# Side-chain replacements in a minibinder against a rhodanese domain

The starting design is a 64-residue minibinder that lays several short strands and their neighbouring loops against a rhodanese domain-containing protein from a Phycisphaerae bacterium. All structures and binding effects here are computed, not measured.

Target sequence: MVNIFTRFILLGSLMALFSGCGAGISDKSLSYISPSDAEVVWQEDNSSLLGPDLKTVLVDPRPTWAYRKMHIPQSINIPFGQLKTQVWRLDDVGTILVCGTTYNDSVAIAMSKTLLSMGFKDVKTVRGGLKGWEKAGKPMETLE

Starting binder: MEVLEPPIAKYKGKYYFLNPEGNVLPYTDSILADDDDLPLNLSDEEIEAIKRAFAEYQRRLAAQ

This is the structural model for those sequences.
């Protein structure tokens, strides 16, 4: 609770200063990352730069039933409709990688935009989602 | 019509996402699916029915 409010207030103020009105985040504000670059950023030691740990997480915004069928190993499922109640799972995260099902994924776009509007600074959307990930030859798993 | 996990609904065997801007968009959980830019093949009445289903679901949750 406190970390979310404190983080949101501080980041929101900075976002407002740089964004002017600071109200909406457009689709064109999104940062994209290839599956290969995402894996590099995600697999590197998150503490390598500054003594304190900087955590990178891979977020799957798809519904729970879709995540259970197939997902990237060690990704965390925060279904978009549950973001408000689960955003605490992103406390102390430096980089958030968002991975949907396919290219131009409406759920991944919505998640990334919402995270930016909440004041998270480093949000990257994985280009092609799970489809791009699998096409790059990277592993997937099931919880079923 | 079935609201599975908001804001995702299943209608006539297909999934739909109601985005924060109020638009009904197609959704897929399959990496074998074609381009997500495929046209939304629903009438205006069907789109409004989907929006009403989400609104009703949210009213029930707020009443709990």
């Amino acid at each position: 609770m406190v970390n979310i409010f404190t983080r949101f207030i501080l980041l929101g103020s900075l976002m407002a200063l740089f964004s002017g009105c600071g109200a909406g985040i457009s689709d064109k504000s999104l940062s994209y990352i290839s599956p290969s670059d995402a894996e590099v950023v995600w697999q590197e030691d998150n503490s390598s730069l500054l003594g304190p740990d900087l955590k990178t997480v891979l977020v799957d915004p798809r519904p729970t039933w879709a995540y259970r069928k197939m997902h990237i190993p060690q990704s965390i499922n925060i279904p978009f409709g549950q973001l408000k109640t689960q955003v605490w799972r992103l406390d102390d995260v430096g980089t958030i990688l968002v991975c949907g099902t396919t290219y131009n994924d409406s759920v991944a776009i919505a998640m990334s935009k919402t995270l930016l509007s909440m004041g998270f600074k480093d949000v990257k959307t994985v280009r092609g989602g799970l489809k791009g990930w699998e096409k790059a030859g990277k592993p997937m798993e099931t919880l079923e | 019509m079935e609201v599975l996990e908001p804001p995702i609904a299943k209608y006539k065997g297909k999934y739909y996402f109601l985005n924060p801007e109020g638009n009904v968009l197609p959704y897929t959980d399959s990496i074998l699916a074609d381009d997500d830019d495929l046209p939304l093949n629903l009438s205006d009445e069907e789109i409004e029915a989907i929006k009403r289903a989400f609104a009703e679901y949210q009213r029930r949750l707020a009443a709990q």

Binder F17 sits against target F80, S106, V107 and A110, with binder P7 and P20 also leaning on F80. Binder Y27 covers target P63, W65 and V107, and binder Y15 and D29 also meet W65. Further along, binder I31 rests on target L130, K131 and E134. Salt bridges link binder E21 to target K113 and binder D29 to target K69.

Each variant is made from the best design so far, called the baseline, and compared with it. All replacements are in the binder.

## D36S

If you make D36S in this binder, predicted binding stays put. The loop aspartate only grazes target N104, and serine finds no lasting partner, so there seems to be little to lose. The starting design remains the baseline.

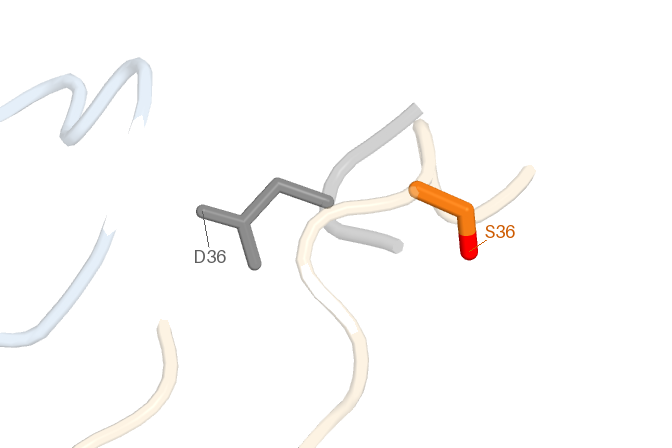
D36S, with the old binder laid onto the new pose and no target residue near enough to draw; close-ups show old side chains gray, new ones orange and target residues blue. These views use one predicted model apiece and draw its polar contacts as dashes; the description keeps to bonds found in a majority of the models.

## P6E and D36E

The variant with P6E and D36E gives predicted affinity parity. Loop position 6 brushes target G81 as either proline or glutamate, while position 36 loses its faint contact with target N104. Neither glutamate finds a charged partner, and neither is kept.

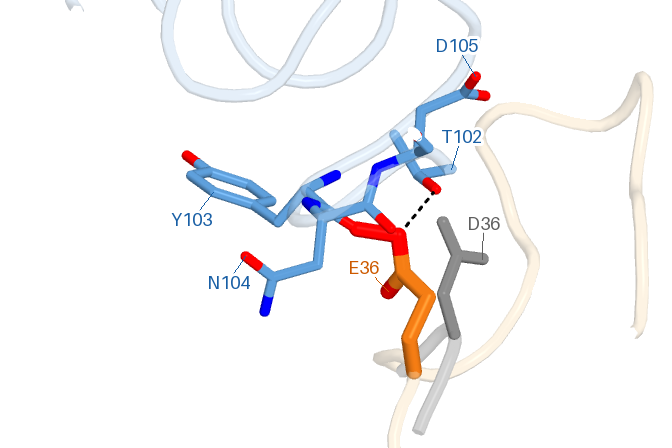
D36E beside target T102, Y103, N104 and D105.

## F17L

In this model, F17L appears to leave the binder far worse at binding the target. From the third strand, phenylalanine spans target F80, S106, V107 and A110; with leucine, the binder cannot be placed reliably. The smaller, branched side chain probably cannot cover this patch as a flat ring does.

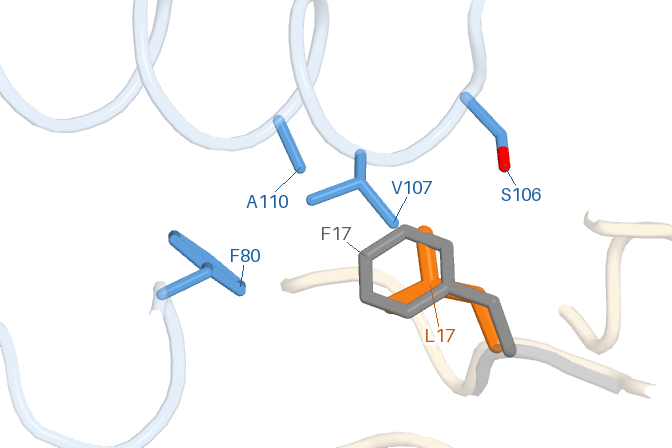
F17L with target F80, S106, V107 and A110.

## P7H

If P7H is tested, it is expected to come out ahead of the baseline. Both loop residues lie against target F80, though histidine may offer a more favorable ring-to-ring contact and a freer backbone. Elsewhere, the backbone of binder P26 gains a hydrogen bond to target S106, while binder E5 loses its packing and hydrogen bonds with target T64. P7H is carried forward.

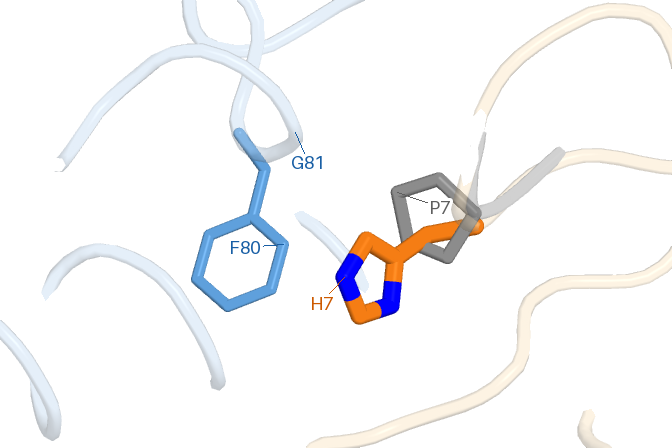
P7H next to target F80 and G81.

## E5D and S43T

Make E5D and S43T together, and modelled binding holds about steady. The shorter acid on the first strand only skims target P63, and loop position 43 has no stable target contact either way. The bond from binder P26 to target S106 disappears, suggesting it is dispensable. The baseline is unchanged.

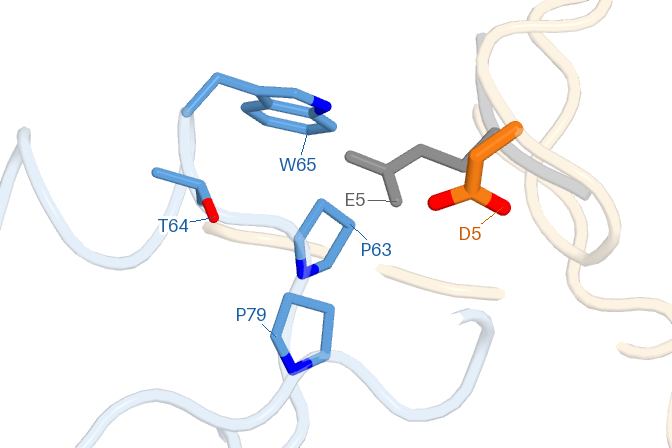
E5D with target P63, T64, W65 and P79.

## D29N and L32S

Combining D29N with L32S gives a predicted affinity gain. Loop residue 29 stays against target W65 but gives up its salt bridge to target K69, and residue 32 loses a glancing contact with target K131. Binder I31 now reaches target M70 and binder D36 pairs with target K131, although binder D35 leaves target Y103.

The loop may settle better as a whole, but neither replacement can be credited alone. Both join P7H in the baseline.

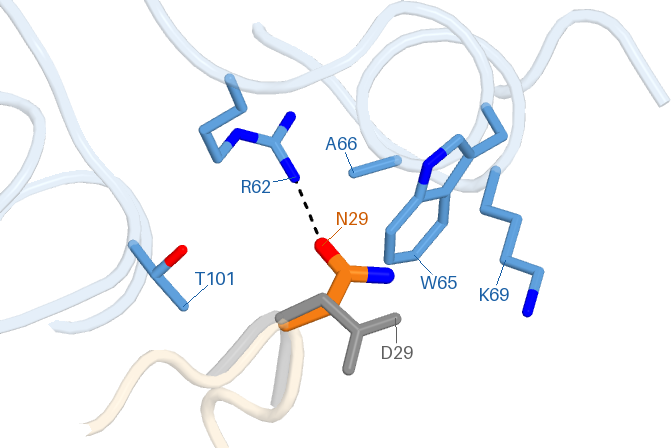
D29N among target R62, W65, A66, K69 and T101.

## Y15V and I31T

In this model, Y15V with I31T appears to weaken binding. Valine on the third strand no longer reaches target W65. Threonine keeps isoleucine's contacts with target M70, L130 and K131, and hydrogen bonds to target E134 instead of packing against it. Binder P26 also loses its bond to target S106. Reduced nonpolar coverage at either site could be responsible, and the pair is dropped.

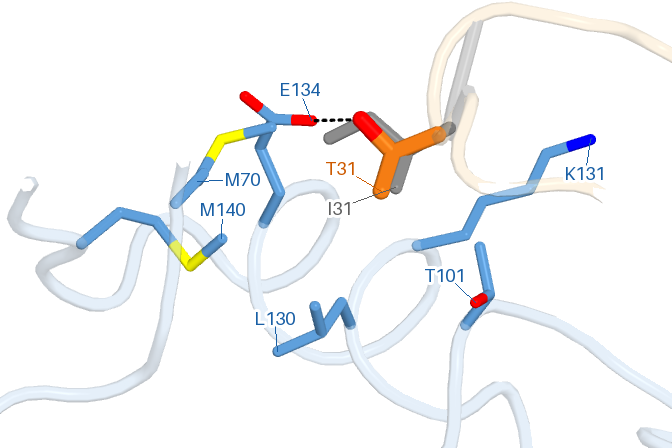
I31T with target M70, T101, L130, K131, E134 and M140.

## L25R

If L25R is tested, the prediction puts it level with the baseline. Arginine on the fourth strand lies against target S106 as leucine does, plausibly using the nonpolar stem of its side chain. The bond from binder P26 to that serine is lost without evident cost. Leucine stays.

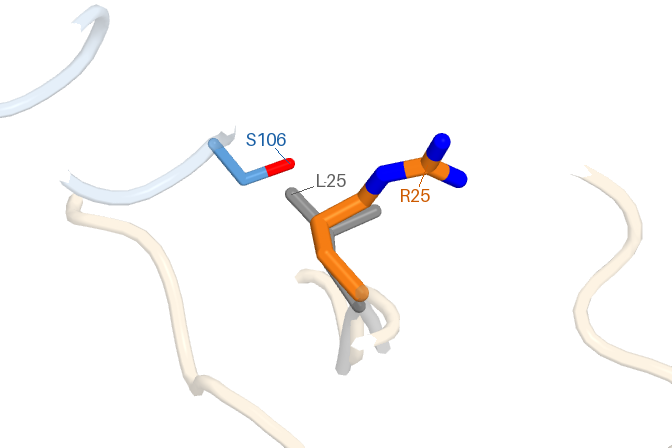
L25R beside target S106.

## D34W

If you make D34W, predicted binding goes down. Aspartate and tryptophan both make only marginal contact with target K131, so the contacts do not explain the loss. One possibility is that a large hydrophobic ring with nowhere to bury itself suits this acidic loop poorly.

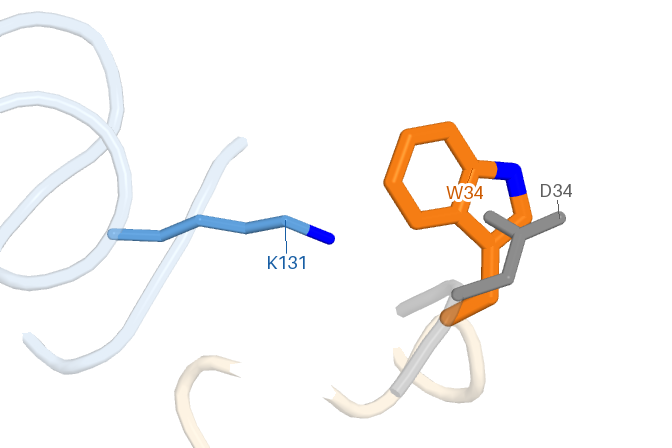
D34W beside target K131.

## Y27K and D36E

The variant carrying Y27K and D36E shows a large predicted affinity loss. In the baseline, binder Y27 rests on target R62, P63 and V107, and binder D36 pairs with target K131; the variant has no dependable docking arrangement. Trading a ring for a positive charge near an arginine is a plausible cause. D36E may contribute too, since its earlier neutral showing predates that salt bridge.

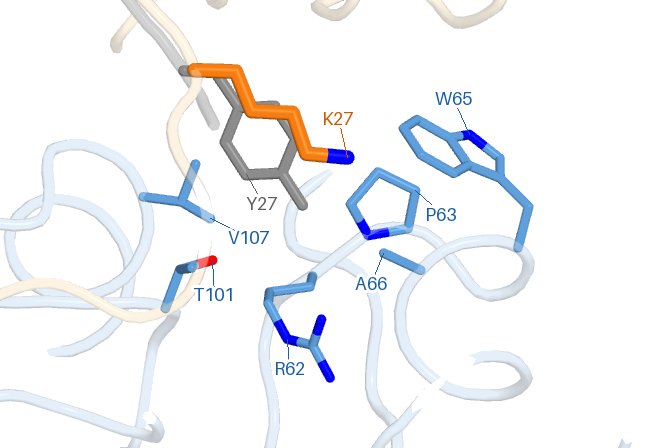
Y27K, laid onto the earlier design's pose, with target R62, P63, W65, A66, T101 and V107.

## F17M

In this model, F17M appears to make the design a poorer binder. Methionine still touches target F80, S106, V107 and A110, while binder I8 comes away from target P63. Reaching the same neighbours seems insufficient: as with leucine, the breadth and rigidity of the ring are probably missed.

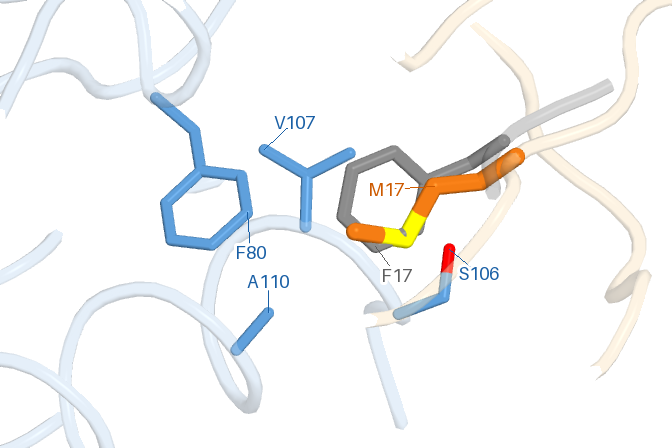
F17M against target F80, S106, V107 and A110.

## F17W and Y27V

Tested together, F17W and Y27V are expected to fall far behind the baseline. The original rings cover adjoining patches that share target V107, and with both replaced no trustworthy complex emerges. Tryptophan might crowd one patch while valine underfills the other, but their effects cannot be separated.

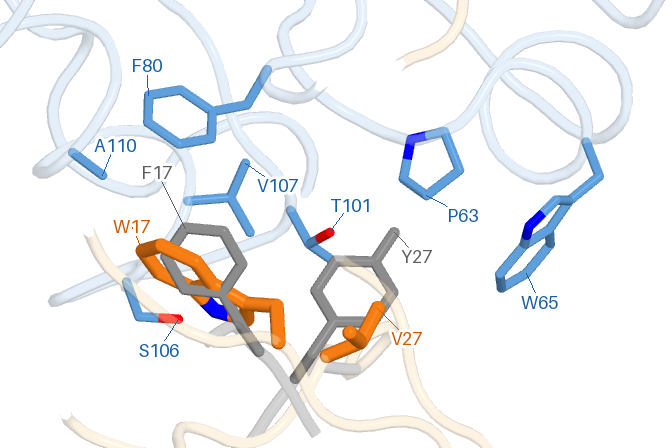
F17W and Y27V, laid onto the earlier design's pose, with target P63, W65, F80, T101, S106, V107 and A110.

## N29Y and D36Y

If you introduce N29Y and D36Y, computed binding drops sharply. Residue 29 adds target P63 and A66 to its contact with target W65, while residue 36 trades its salt bridge with target K131 for packing on target T102 and Y103. Binder D37 also settles against target N104.

However, binder E5 and Y15 lose their interactions with target W65, and binder I8 leaves target P63. The new bulk seems to displace interactions worth more than those it adds.

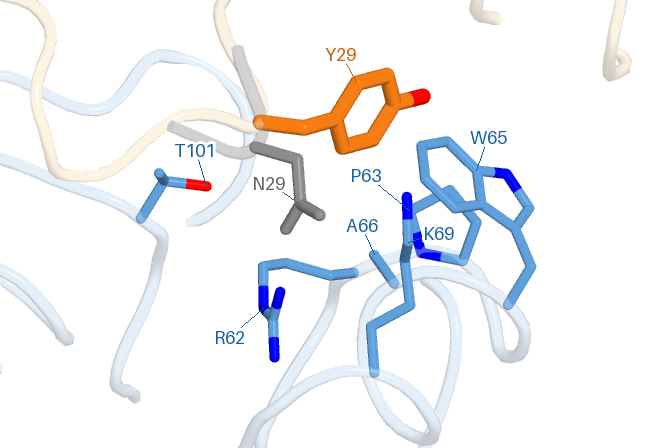
N29Y among target R62, P63, W65, A66, K69 and T101.

## I31R and D35E

Pairing I31R with D35E brings a predicted affinity loss. Arginine forms a salt bridge with target E134 and exchanges target M70 for M140. Residue 35 moves from target T102 and K131 to the target stretch from Y103 to S106, making hydrogen bonds but approaching the like charge of target D105.

Binder A33 and D34 gain hydrogen bonds to target T102, while binder E5 and P26 lose their hydrogen bonds and binder D36 its salt bridge. Repulsion and loop rearrangement may outweigh the new polar contacts.

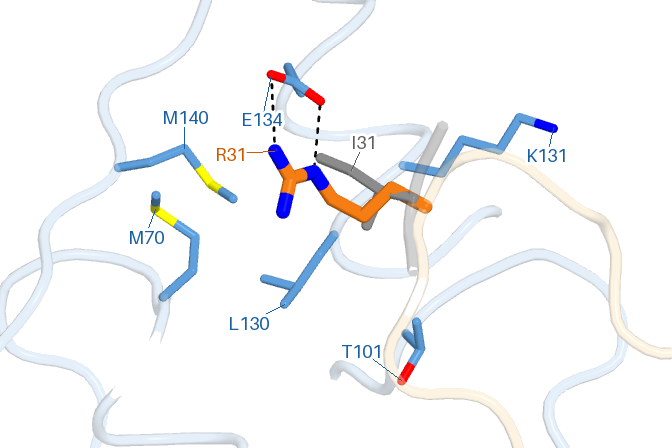
I31R with target M70, T101, L130, K131, E134 and M140.

## E5M and H7T

As modelled, E5M with H7T appears to leave binding weaker. Methionine keeps target P63 and adds target P79, but lacks glutamate's hydrogen bond to target W65. Threonine still meets target F80, though without a ring. Either difference could account for the decline, which comes despite a new hydrogen bond from binder D36 to target T102.

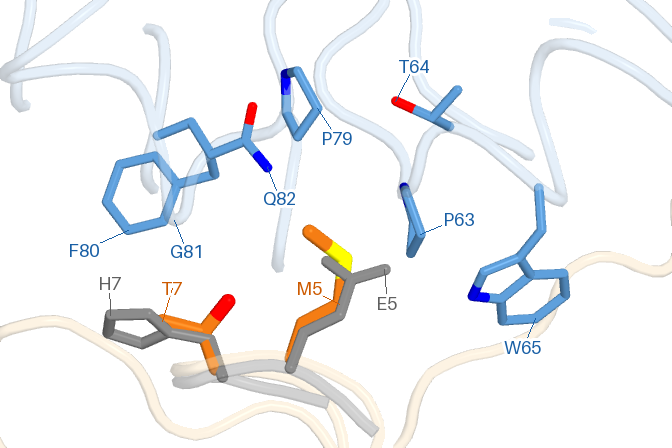
E5M and H7T with target P63, T64, W65, P79, F80, G81 and Q82.

## E5F and P20L

If E5F and P20L are tested together, they are predicted to trail the baseline by a wide margin. Binder E5 normally engages target P63 and W65, and binder P20 sits on target F80 and A110. The variant's placement is too uncertain to read new contacts. Losing a hydrogen-bonding group or loosening the proline loop could each matter.

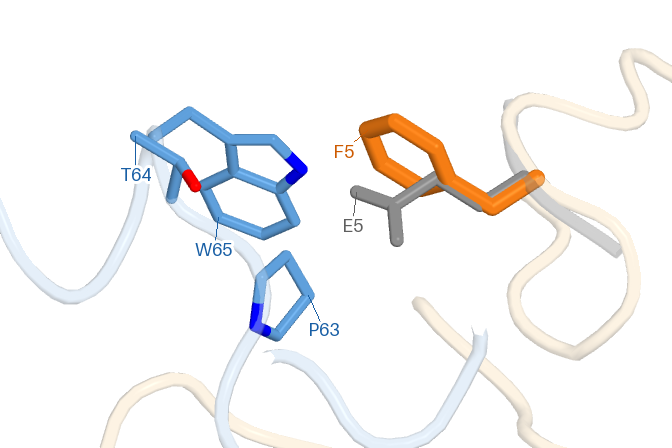
E5F, laid onto the earlier design's pose, with target P63, T64 and W65.

## E5D and E21K

Make E5D and E21K, and predicted binding falls steeply, with no convincing bound arrangement. Binder E21 ordinarily pairs with target K113, so lysine would turn attraction into repulsion. That reversal is the likelier cause, because E5D is tolerated in an earlier variant. On this baseline, though, shortening binder E5 also risks its hydrogen bond to target W65.

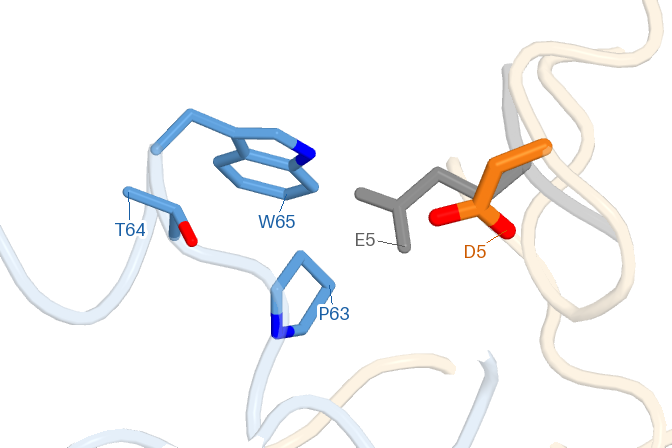
E5D, laid onto the earlier design's pose, with target P63, T64 and W65.

## D37Y

The D37Y variant comes out near parity in predicted affinity. The loop aspartate's hydrogen bond to target N104 goes, tyrosine finds no regular partner, and binder I8 slips off target P63. These contacts appear to contribute little, and the baseline stands.

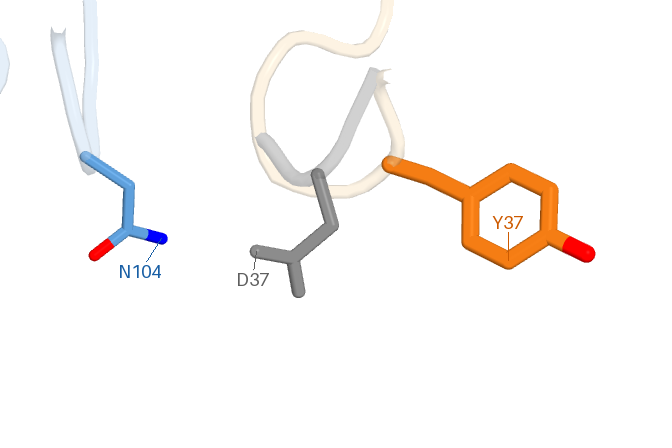
D37Y near target N104.

## F17L and D35E

In this model, F17L with D35E appears to leave the binder much worse at binding. Leucine retains target S106 and V107 but misses target F80 and A110. Glutamate preserves the contacts with target T102 and K131 and adds a hydrogen bond to T102. Binder L4 gains contact with target W65, while binder E5 loses its bond there and binder D36 its salt bridge. Given its large effect alone, F17L probably explains most of the loss.

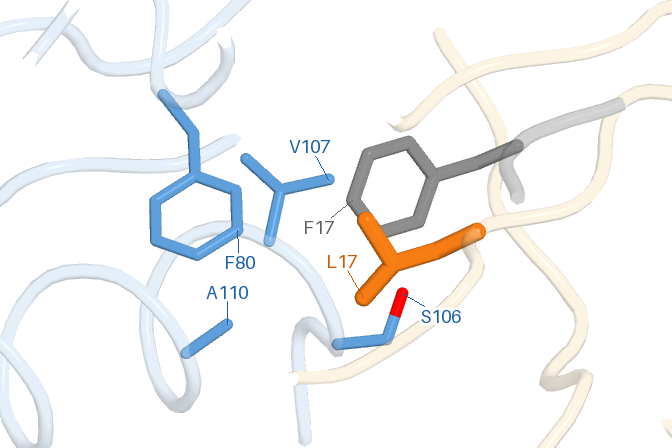
F17L with target F80, S106, V107 and A110.

## The resulting design and what this target wants

The best design overall carries P7H, D29N and L32S. It is predicted to bind better than the start, and its interface is modelled with confidence.

Final binder: MEVLEPHIAKYKGKYYFLNPEGNVLPYTNSISADDDDLPLNLSDEEIEAIKRAFAEYQRRLAAQ

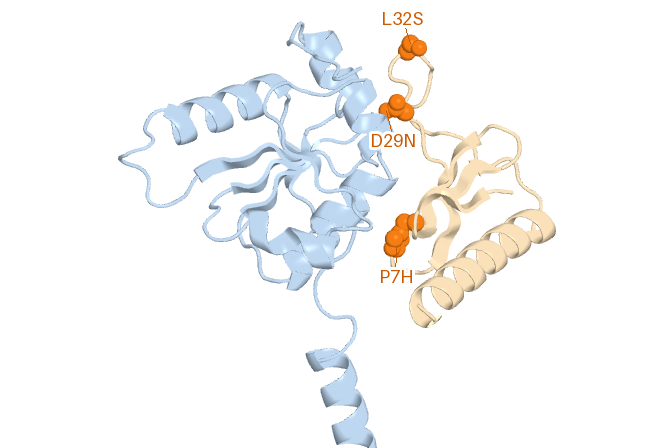
The whole final complex, with the target pale blue, the binder pale orange and the side chains changed by P7H, D29N and L32S as orange spheres.

The predictions most clearly favor phenylalanine at binder position 17, covering target F80, S106, V107 and A110; both leucine and methionine fall short. Histidine is preferred over proline at binder position 7, also against target F80.

Paired replacements give less direct support for the rest. They favor tyrosine at binder position 27 over target R62, P63 and V107, tyrosine at 15 on target W65, and nonpolar isoleucine at 31 against target M70 and L130. They also favor an acid at binder position 21 facing target K113, proline at 20, a polar acid at 5, and compact, neutral asparagine and serine together at 29 and 32.

Binder positions 6, 25, 37 and 43 tolerate the replacements tried, without predicted benefit. The predictions argue against shrinking the central rings, bringing like charges together, and putting bulky aromatics at binder position 34 or at 29 and 36 together, even when that bulk creates new contacts.